# Mutating an antibody Fv against a DUF1488 family protein

The target was a DUF1488 family protein from Pseudomonadota.

Target sequence: MAPWPCDGGLCFTVYVDGVRVTAHATAATLQLHFDAPNPGDAALARAFYAHIERLQVEAVARYRLHPNAERKVHVTGLPMT

Starting Fv, with each chain numbered sequentially: VH: EVQLVESGGGLVQPGGSLRLSCAASGFTLDEDYMSWVRQAPGKGLEWVSVIDDEGQTYYADSVKGRFTISRHNSKNTLYLQMNSLRAEDTAVYYCARQNPPENVWGQGTTVTVSS VL: DIVMTQSPSFLSASVGDRVTITCRASQGDRFGLDAWYQQKPGKAPKLLIYATDLFDSGVPSRFSGSGSGTEFTLTISSLQPEDFATYYCQQSGSNNALTFGQGTKLEIK

In silico complex, binder last:
């Protein structure tokens, strides 16, 4: 599904064990770790599509570690511990 | 192993109705959005309808009020109910999962609207 | 509905030629992104390019995409026999802006 601009970055949907979760990546995260050349919405969206599998895998993994009532997760592009 | 299989096409008279089915396997149909796309003989691709993961539906102007997209989640099946059929609805109908980079299409099912 | 207009609608070319197909949207979506499909007779469309310039797996490097906002191009740098097909653009980057261009039929000269 297509991402949308939110909170100085992009939001996108993942399903984690049947739960609809909103993932967020900041413009800074997308620039630093996902090759976005600038913080403009088109550049952020292209970076999302270029790295969609990595973004989705991280979002799913992070939500599984810390499920929450808001059904939200933040993607950082950094290794998980 | 992701597959889409359409069925329910056939010959129908103008003003008639037909229901198309699309059986999905290898993914959960209600966790993504799904489309119907048609192609009249010798013509281009025409987007018909989409249903999103939350059940919101959208239609091309040419079919609004006549066609209804729906799904049955436990059967993992997408439907297109086509009413008040016209000759210009004659086409091959595809169901598709077109969420880039995803590009999965069924084989198509043929609908012919003729007297 | 958003109208996607391709140019040209028909193109006759020779193997080895460079060809360019353009697509214009009547209005942009939020991200101004595009997708390109190749269709051969009797087959479902094959995705070539998404998000304007990202390649689907296995697409030859002679294909390229560019553009932004409402204007996009598909270029084939050196036409091969298997590239004779019909090409469609589609607006990308939104769940509800799914209209196709009218198609560009590319035939062998």

All structures and binding outcomes here were computed, and none were measured.

## Trial 1: light Leu54 to Phe

Incorporating light Leu54 to Phe was predicted to reduce affinity. Both side chains lay against the target's helical Arg46, Tyr49 and Ala50. Light Arg30 gained a hydrogen bond to the target's Pro3 backbone, but light Leu33 lost Tyr49, so the larger ring may have unsettled nearby packing.

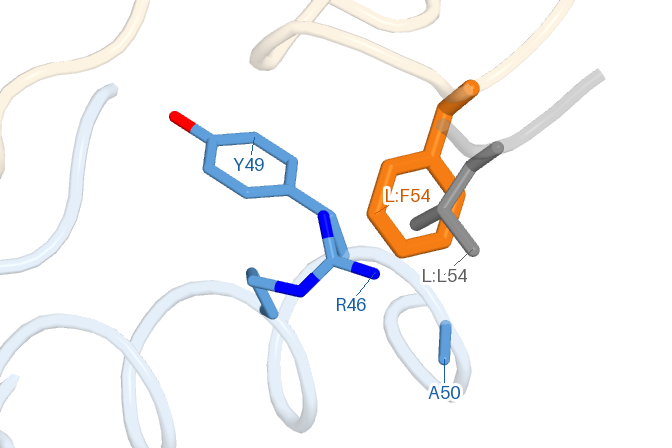
Light Leu54 to Phe by target Arg46, Tyr49 and Ala50, with the old side chain gray, the new orange and the target blue. Dashes in these pictures mark polar contacts in a single prediction; the discussion ignores those that don't recur across predictions.

## Trial 2: light Asp53 to Val

The predicted outcome of light Asp53 to Val was a large loss of binding. This CDR-L2 aspartate had formed a salt bridge with the target's Arg46. Valine made no lasting contact, and light Leu54 also lost Arg46, suggesting that the charge pair held this loop against the helix.

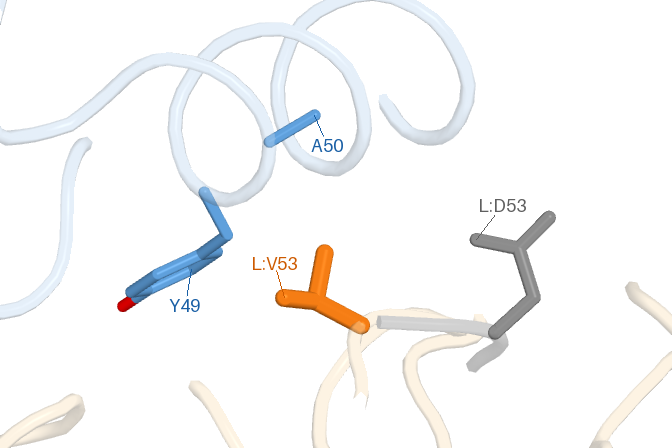
Light Asp53 to Val near target Tyr49 and Ala50, with the old binder overlaid on the new pose.

## Trial 3: heavy Asp32 to Asn

The heavy Asp32 to Asn variant showed a computed gain in affinity and became the best design so far. In CDR-H1, the aspartate had only grazed the target's Met1, and asparagine made no persistent contact. The contacts did not explain the gain.

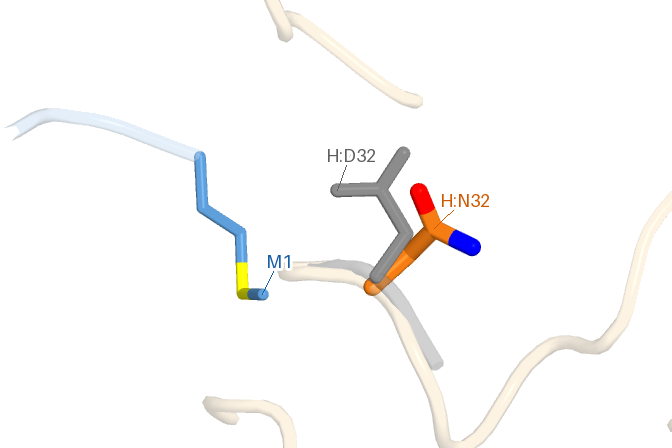
Heavy Asp32 to Asn near target Met1.

## Trial 4: heavy Glu102 to Tyr, light Asp34 to Ile

With heavy Glu102 to Tyr and light Asp34 to Ile, predicted affinity improved, and both were carried forward. The CDR-H3 glutamate had not engaged the target, whereas tyrosine hydrogen-bonded to its Gln56. Light position 34 stayed out of contact. The new bond was a plausible cause, but this trial could not separate the mutations.

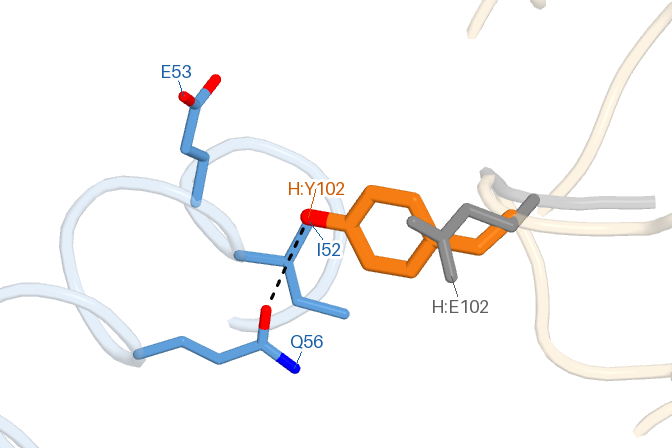
Heavy Glu102 to Tyr near target Ile52, Glu53 and Gln56.

## Trial 5: heavy Asp53 to Asn, light Ser92 to Arg

Incorporating heavy Asp53 to Asn and light Ser92 to Arg was expected to reduce affinity. In CDR-H2, asparagine kept the contact with the target's Met1 and the hydrogen bond to Tyr15, but lost the packing against Tyr15 and the salt bridge to Arg20. Light position 92 merely shifted from brushing the target's Tyr49 to brushing Ala2. The missing charge seemed the likelier cause, though it was not isolated.

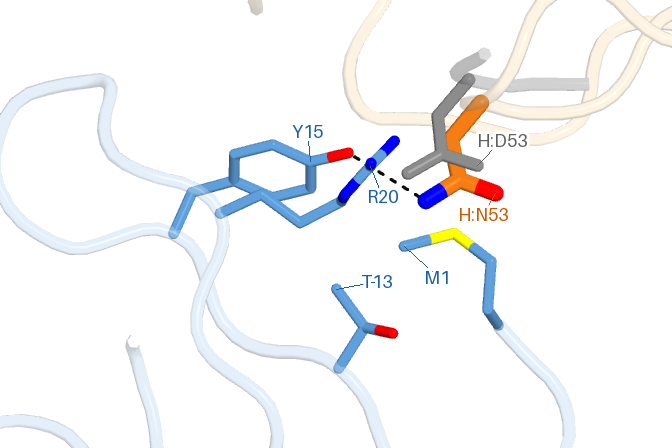
Heavy Asp53 to Asn by target Met1, Tyr15 and Arg20.

## Trial 6: heavy Thr28 to Ile and Tyr33 to Ser, light Asp56 to Gln and Asn96 to Arg

The modelled outcome of heavy Thr28 to Ile and Tyr33 to Ser, with light Asp56 to Gln and Asn96 to Arg, was a gain in binding. All four entered the best design so far. Heavy Tyr33 had rested against the target's Met1, which serine only skimmed, and the other positions made no regular contact before or after. The contacts gave no reason to credit any one mutation.

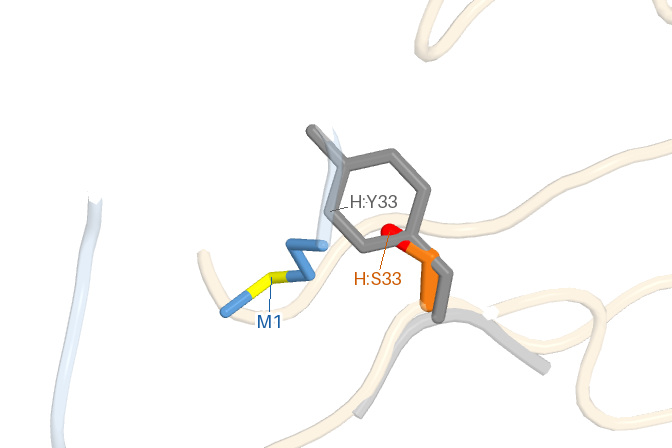
Heavy Tyr33 to Ser near target Met1.

## Trial 7: heavy Tyr102 to Phe

The heavy Tyr102 to Phe variant showed a predicted loss in affinity. In the best design so far, tyrosine lay against the target's Ile52 and hydrogen-bonded to Gln56. Phenylalanine did neither, and heavy Pro101 also lost Ile52. The hydroxyl apparently tethered this part of CDR-H3 to the helix.

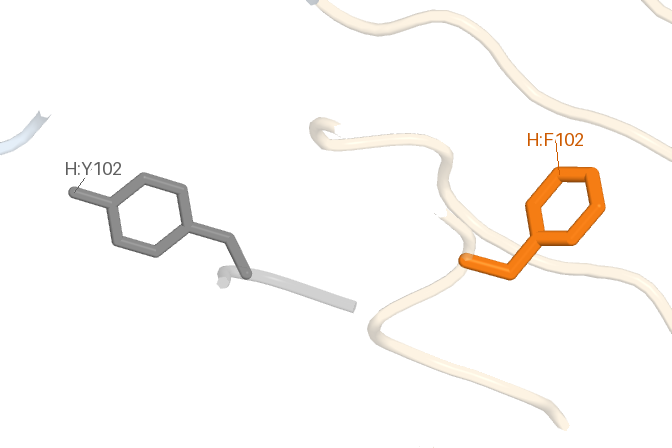
Heavy Tyr102 to Phe, with the old binder overlaid on the new pose and no target residue close enough to draw.

## Trial 8: heavy Ser33 to Ala, light Arg30 to Phe

For heavy Ser33 to Ala with light Arg30 to Phe, computed affinity held steady, and neither was kept. Alanine grazed the target's Met1 as serine had. In CDR-L1, phenylalanine gave up the arginine's contact with the target's Pro5, which therefore seemed dispensable.

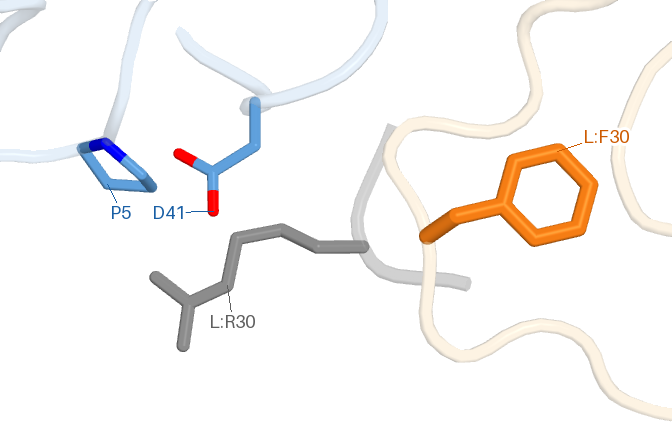
Light Arg30 to Phe near target Pro5 and Asp41.

## Trial 9: heavy Ser33 to Ala, light Asn95 to Gly

Incorporating heavy Ser33 to Ala and light Asn95 to Gly was predicted to leave affinity about the same, and the pair was not retained. Alanine again just reached the target's Met1, while glycine lost the CDR-L3 asparagine's hydrogen bond to the Ala2 backbone. A bond to a terminal loop may be worth little when water can replace it.

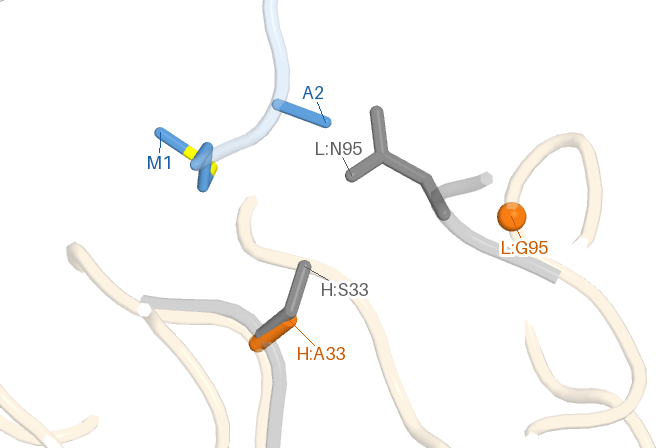
Light Asn95 to Gly and heavy Ser33 to Ala near target Met1 and Ala2.

## Trial 10: heavy Asn99 to Gln

The expected outcome of heavy Asn99 to Gln was no real change in binding, so asparagine stayed. This CDR-H3 residue had hydrogen-bonded to the target's Met1 backbone. Glutamine kept that bond, added one to the Ala2 backbone and leaned against Met1. The cost of ordering a longer side chain may have offset these additions.

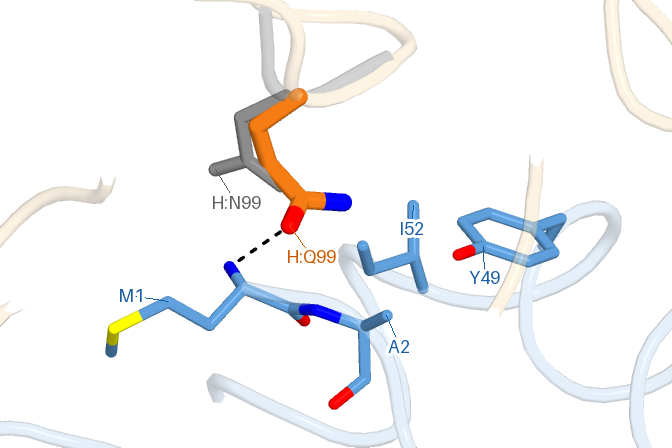
Heavy Asn99 to Gln near target Met1, Ala2, Tyr49 and Ile52.

## Trial 11: heavy Tyr102 to Met, light Asp53 to Asn

The variant combining heavy Tyr102 to Met and light Asp53 to Asn showed a modelled loss in affinity. Methionine lost the target's Ile52 and Gln56, and asparagine lost the Arg46 salt bridge. Heavy Pro100 picked up Ala2 and Tyr49, but heavy Pro101 left Ile52, light Phe31 left Trp4 and light Leu33 left Ala45. Given trials 2 and 7, either mutation could have been responsible.

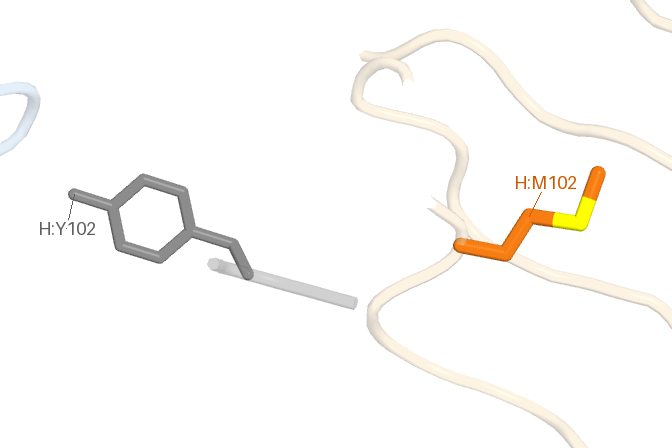
Heavy Tyr102 to Met, with the old binder overlaid on the new pose and no target residue within drawing range.

## Trial 12: light Arg30 to Met

For light Arg30 to Met, predicted affinity held steady, and arginine remained. Methionine lay against the target's Pro5 as arginine had, so the positive charge appeared unnecessary.

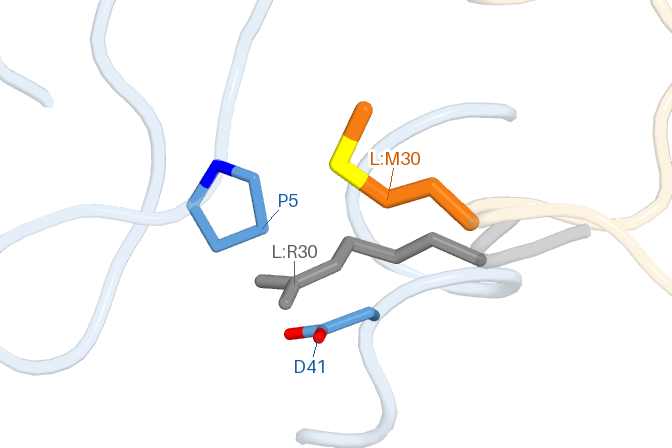
Light Arg30 to Met near target Pro5 and Asp41.

## Trial 13: heavy Asn99 to Tyr, light Leu33 to Ser

Incorporating heavy Asn99 to Tyr and light Leu33 to Ser was not expected to alter affinity appreciably, and neither was adopted. Tyrosine traded the hydrogen bond to the target's Met1 backbone for one to Gln56, and nestled against Met1 and Ile52. Serine gave up the leucine's contacts with the target's Ala45 and Tyr49. A gain and a loss may have cancelled, or both effects were small.

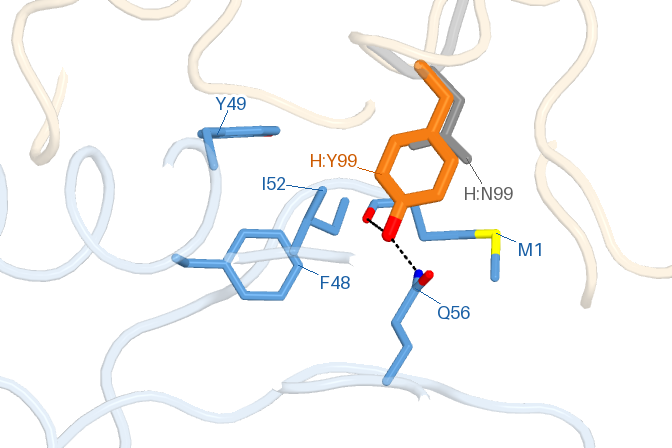
Heavy Asn99 to Tyr among target Met1, Tyr49, Ile52 and Gln56.

## Trial 14: heavy Asp53 to Asn and Pro100 to Ile, light Leu33 to Phe and Asp53 to Ser

The computed outcome of heavy Asp53 to Asn and Pro100 to Ile, with light Leu33 to Phe and Asp53 to Ser, was a large loss of binding. The salt bridges to the target's Arg20 and Arg46 both disappeared, although light Ser53 hydrogen-bonded to Arg46. Heavy Ile100 grazed Tyr49 and Ile52 as proline had, and light Phe33 added Arg46 to the leucine's contacts.

Elsewhere, heavy Asn99 lost its bond to the target's Met1, and light Phe31 lost Trp4 and Leu10. Removing both charges probably mattered most, though no mutation was isolated.

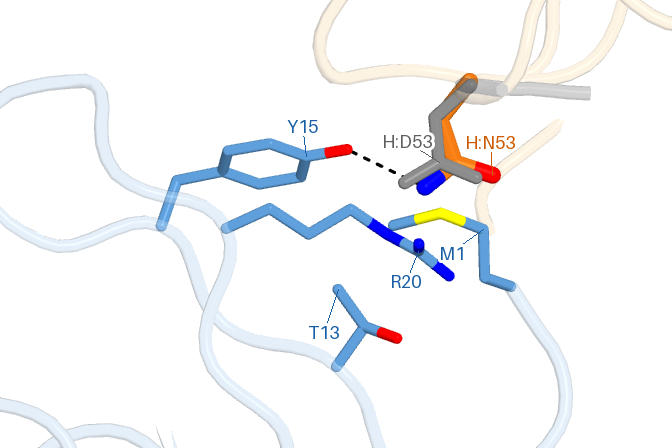
Heavy Asp53 to Asn near target Met1, Thr13, Tyr15 and Arg20.

## Trial 15: heavy Asp53 to Phe

The heavy Asp53 to Phe variant showed a predicted loss in affinity. The ring touched the target's Met1, Thr13 and Arg20, but lost the Tyr15 hydrogen bond and the Arg20 salt bridge. Heavy Glu54 also stopped packing against Arg20. Nonpolar bulk seemed a poor substitute for a carboxylate beside these strand residues.

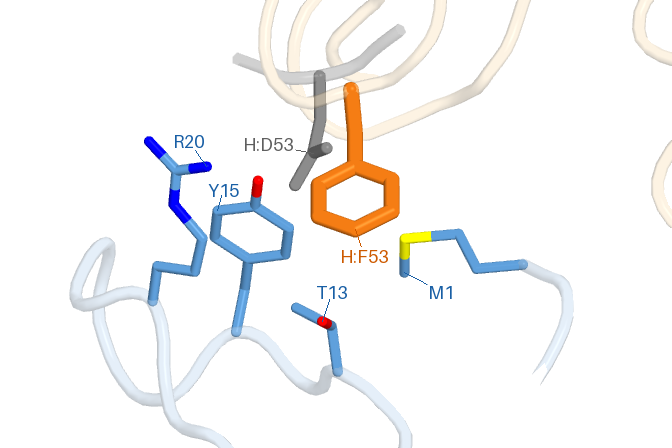
Heavy Asp53 to Phe by target Met1, Thr13, Tyr15 and Arg20.

## Trial 16: light Asn95 to Gly

For light Asn95 to Gly alone, modelled affinity held steady, and the mutation was not kept. The hydrogen bond to the target's Ala2 backbone again vanished without evident cost, supporting the reading of trial 9.

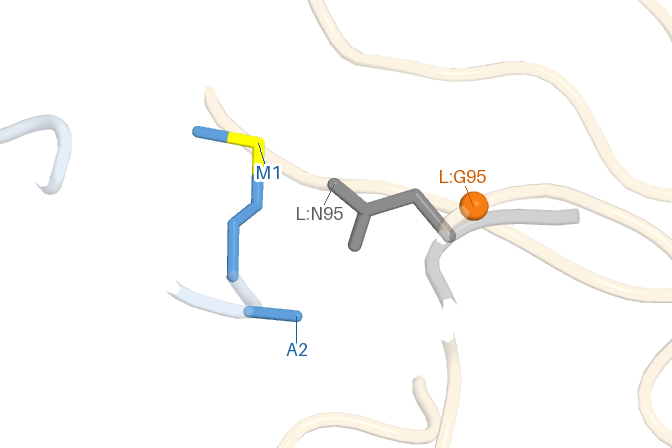
Light Asn95 to Gly near target Met1 and Ala2.

## The final design

The best design overall came from trial 6. It carried heavy Thr28 to Ile, Asp32 to Asn, Tyr33 to Ser and Glu102 to Tyr, with light Asp34 to Ile, Asp56 to Gln and Asn96 to Arg. It was predicted to bind far better than the starting Fv, with a confidently modelled interface.

Final sequence: VH: EVQLVESGGGLVQPGGSLRLSCAASGFILDENSMSWVRQAPGKGLEWVSVIDDEGQTYYADSVKGRFTISRHNSKNTLYLQMNSLRAEDTAVYYCARQNPPYNVWGQGTTVTVSS VL: DIVMTQSPSFLSASVGDRVTITCRASQGDRFGLIAWYQQKPGKAPKLLIYATDLFQSGVPSRFSGSGSGTEFTLTISSLQPEDFATYYCQQSGSNRALTFGQGTKLEIK

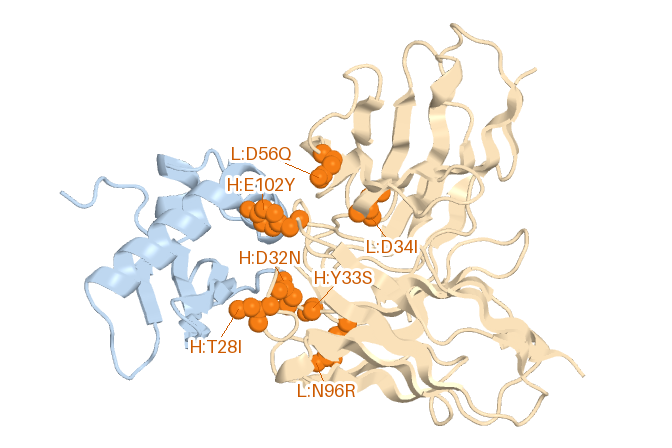
The final complex, with the target pale blue, the binder pale orange and side chains that differ from the start as orange spheres.

## What this target wants from a binder

The predictions favored a carboxylate facing each of the target's interface arginines: light Asp53 for Arg46, and heavy Asp53, alongside heavy Glu54, for Arg20. They also favored tyrosine at heavy 102, with its ring against the target's Ile52 and its hydroxyl available to Gln56.

Nonpolar contacts completed the interface. Light Phe31 lay among the target's Pro3, Trp4, Pro5, Leu10, Asp41 and Ala45, while light Leu33, Tyr50, Ala51 and Leu54 surrounded Tyr49. Of these, Phe31, Tyr50 and Ala51 were never varied, so their importance was inferred from contacts alone. Light positions 30 and 95 and heavy position 99 tolerated change, and a small residue sufficed at heavy 33.

The predictions argued against neutralizing either Asp53, removing the heavy Tyr102 hydroxyl or enlarging light Leu54 to phenylalanine. Extra contacts with the target's N-terminus brought no predicted benefit on their own.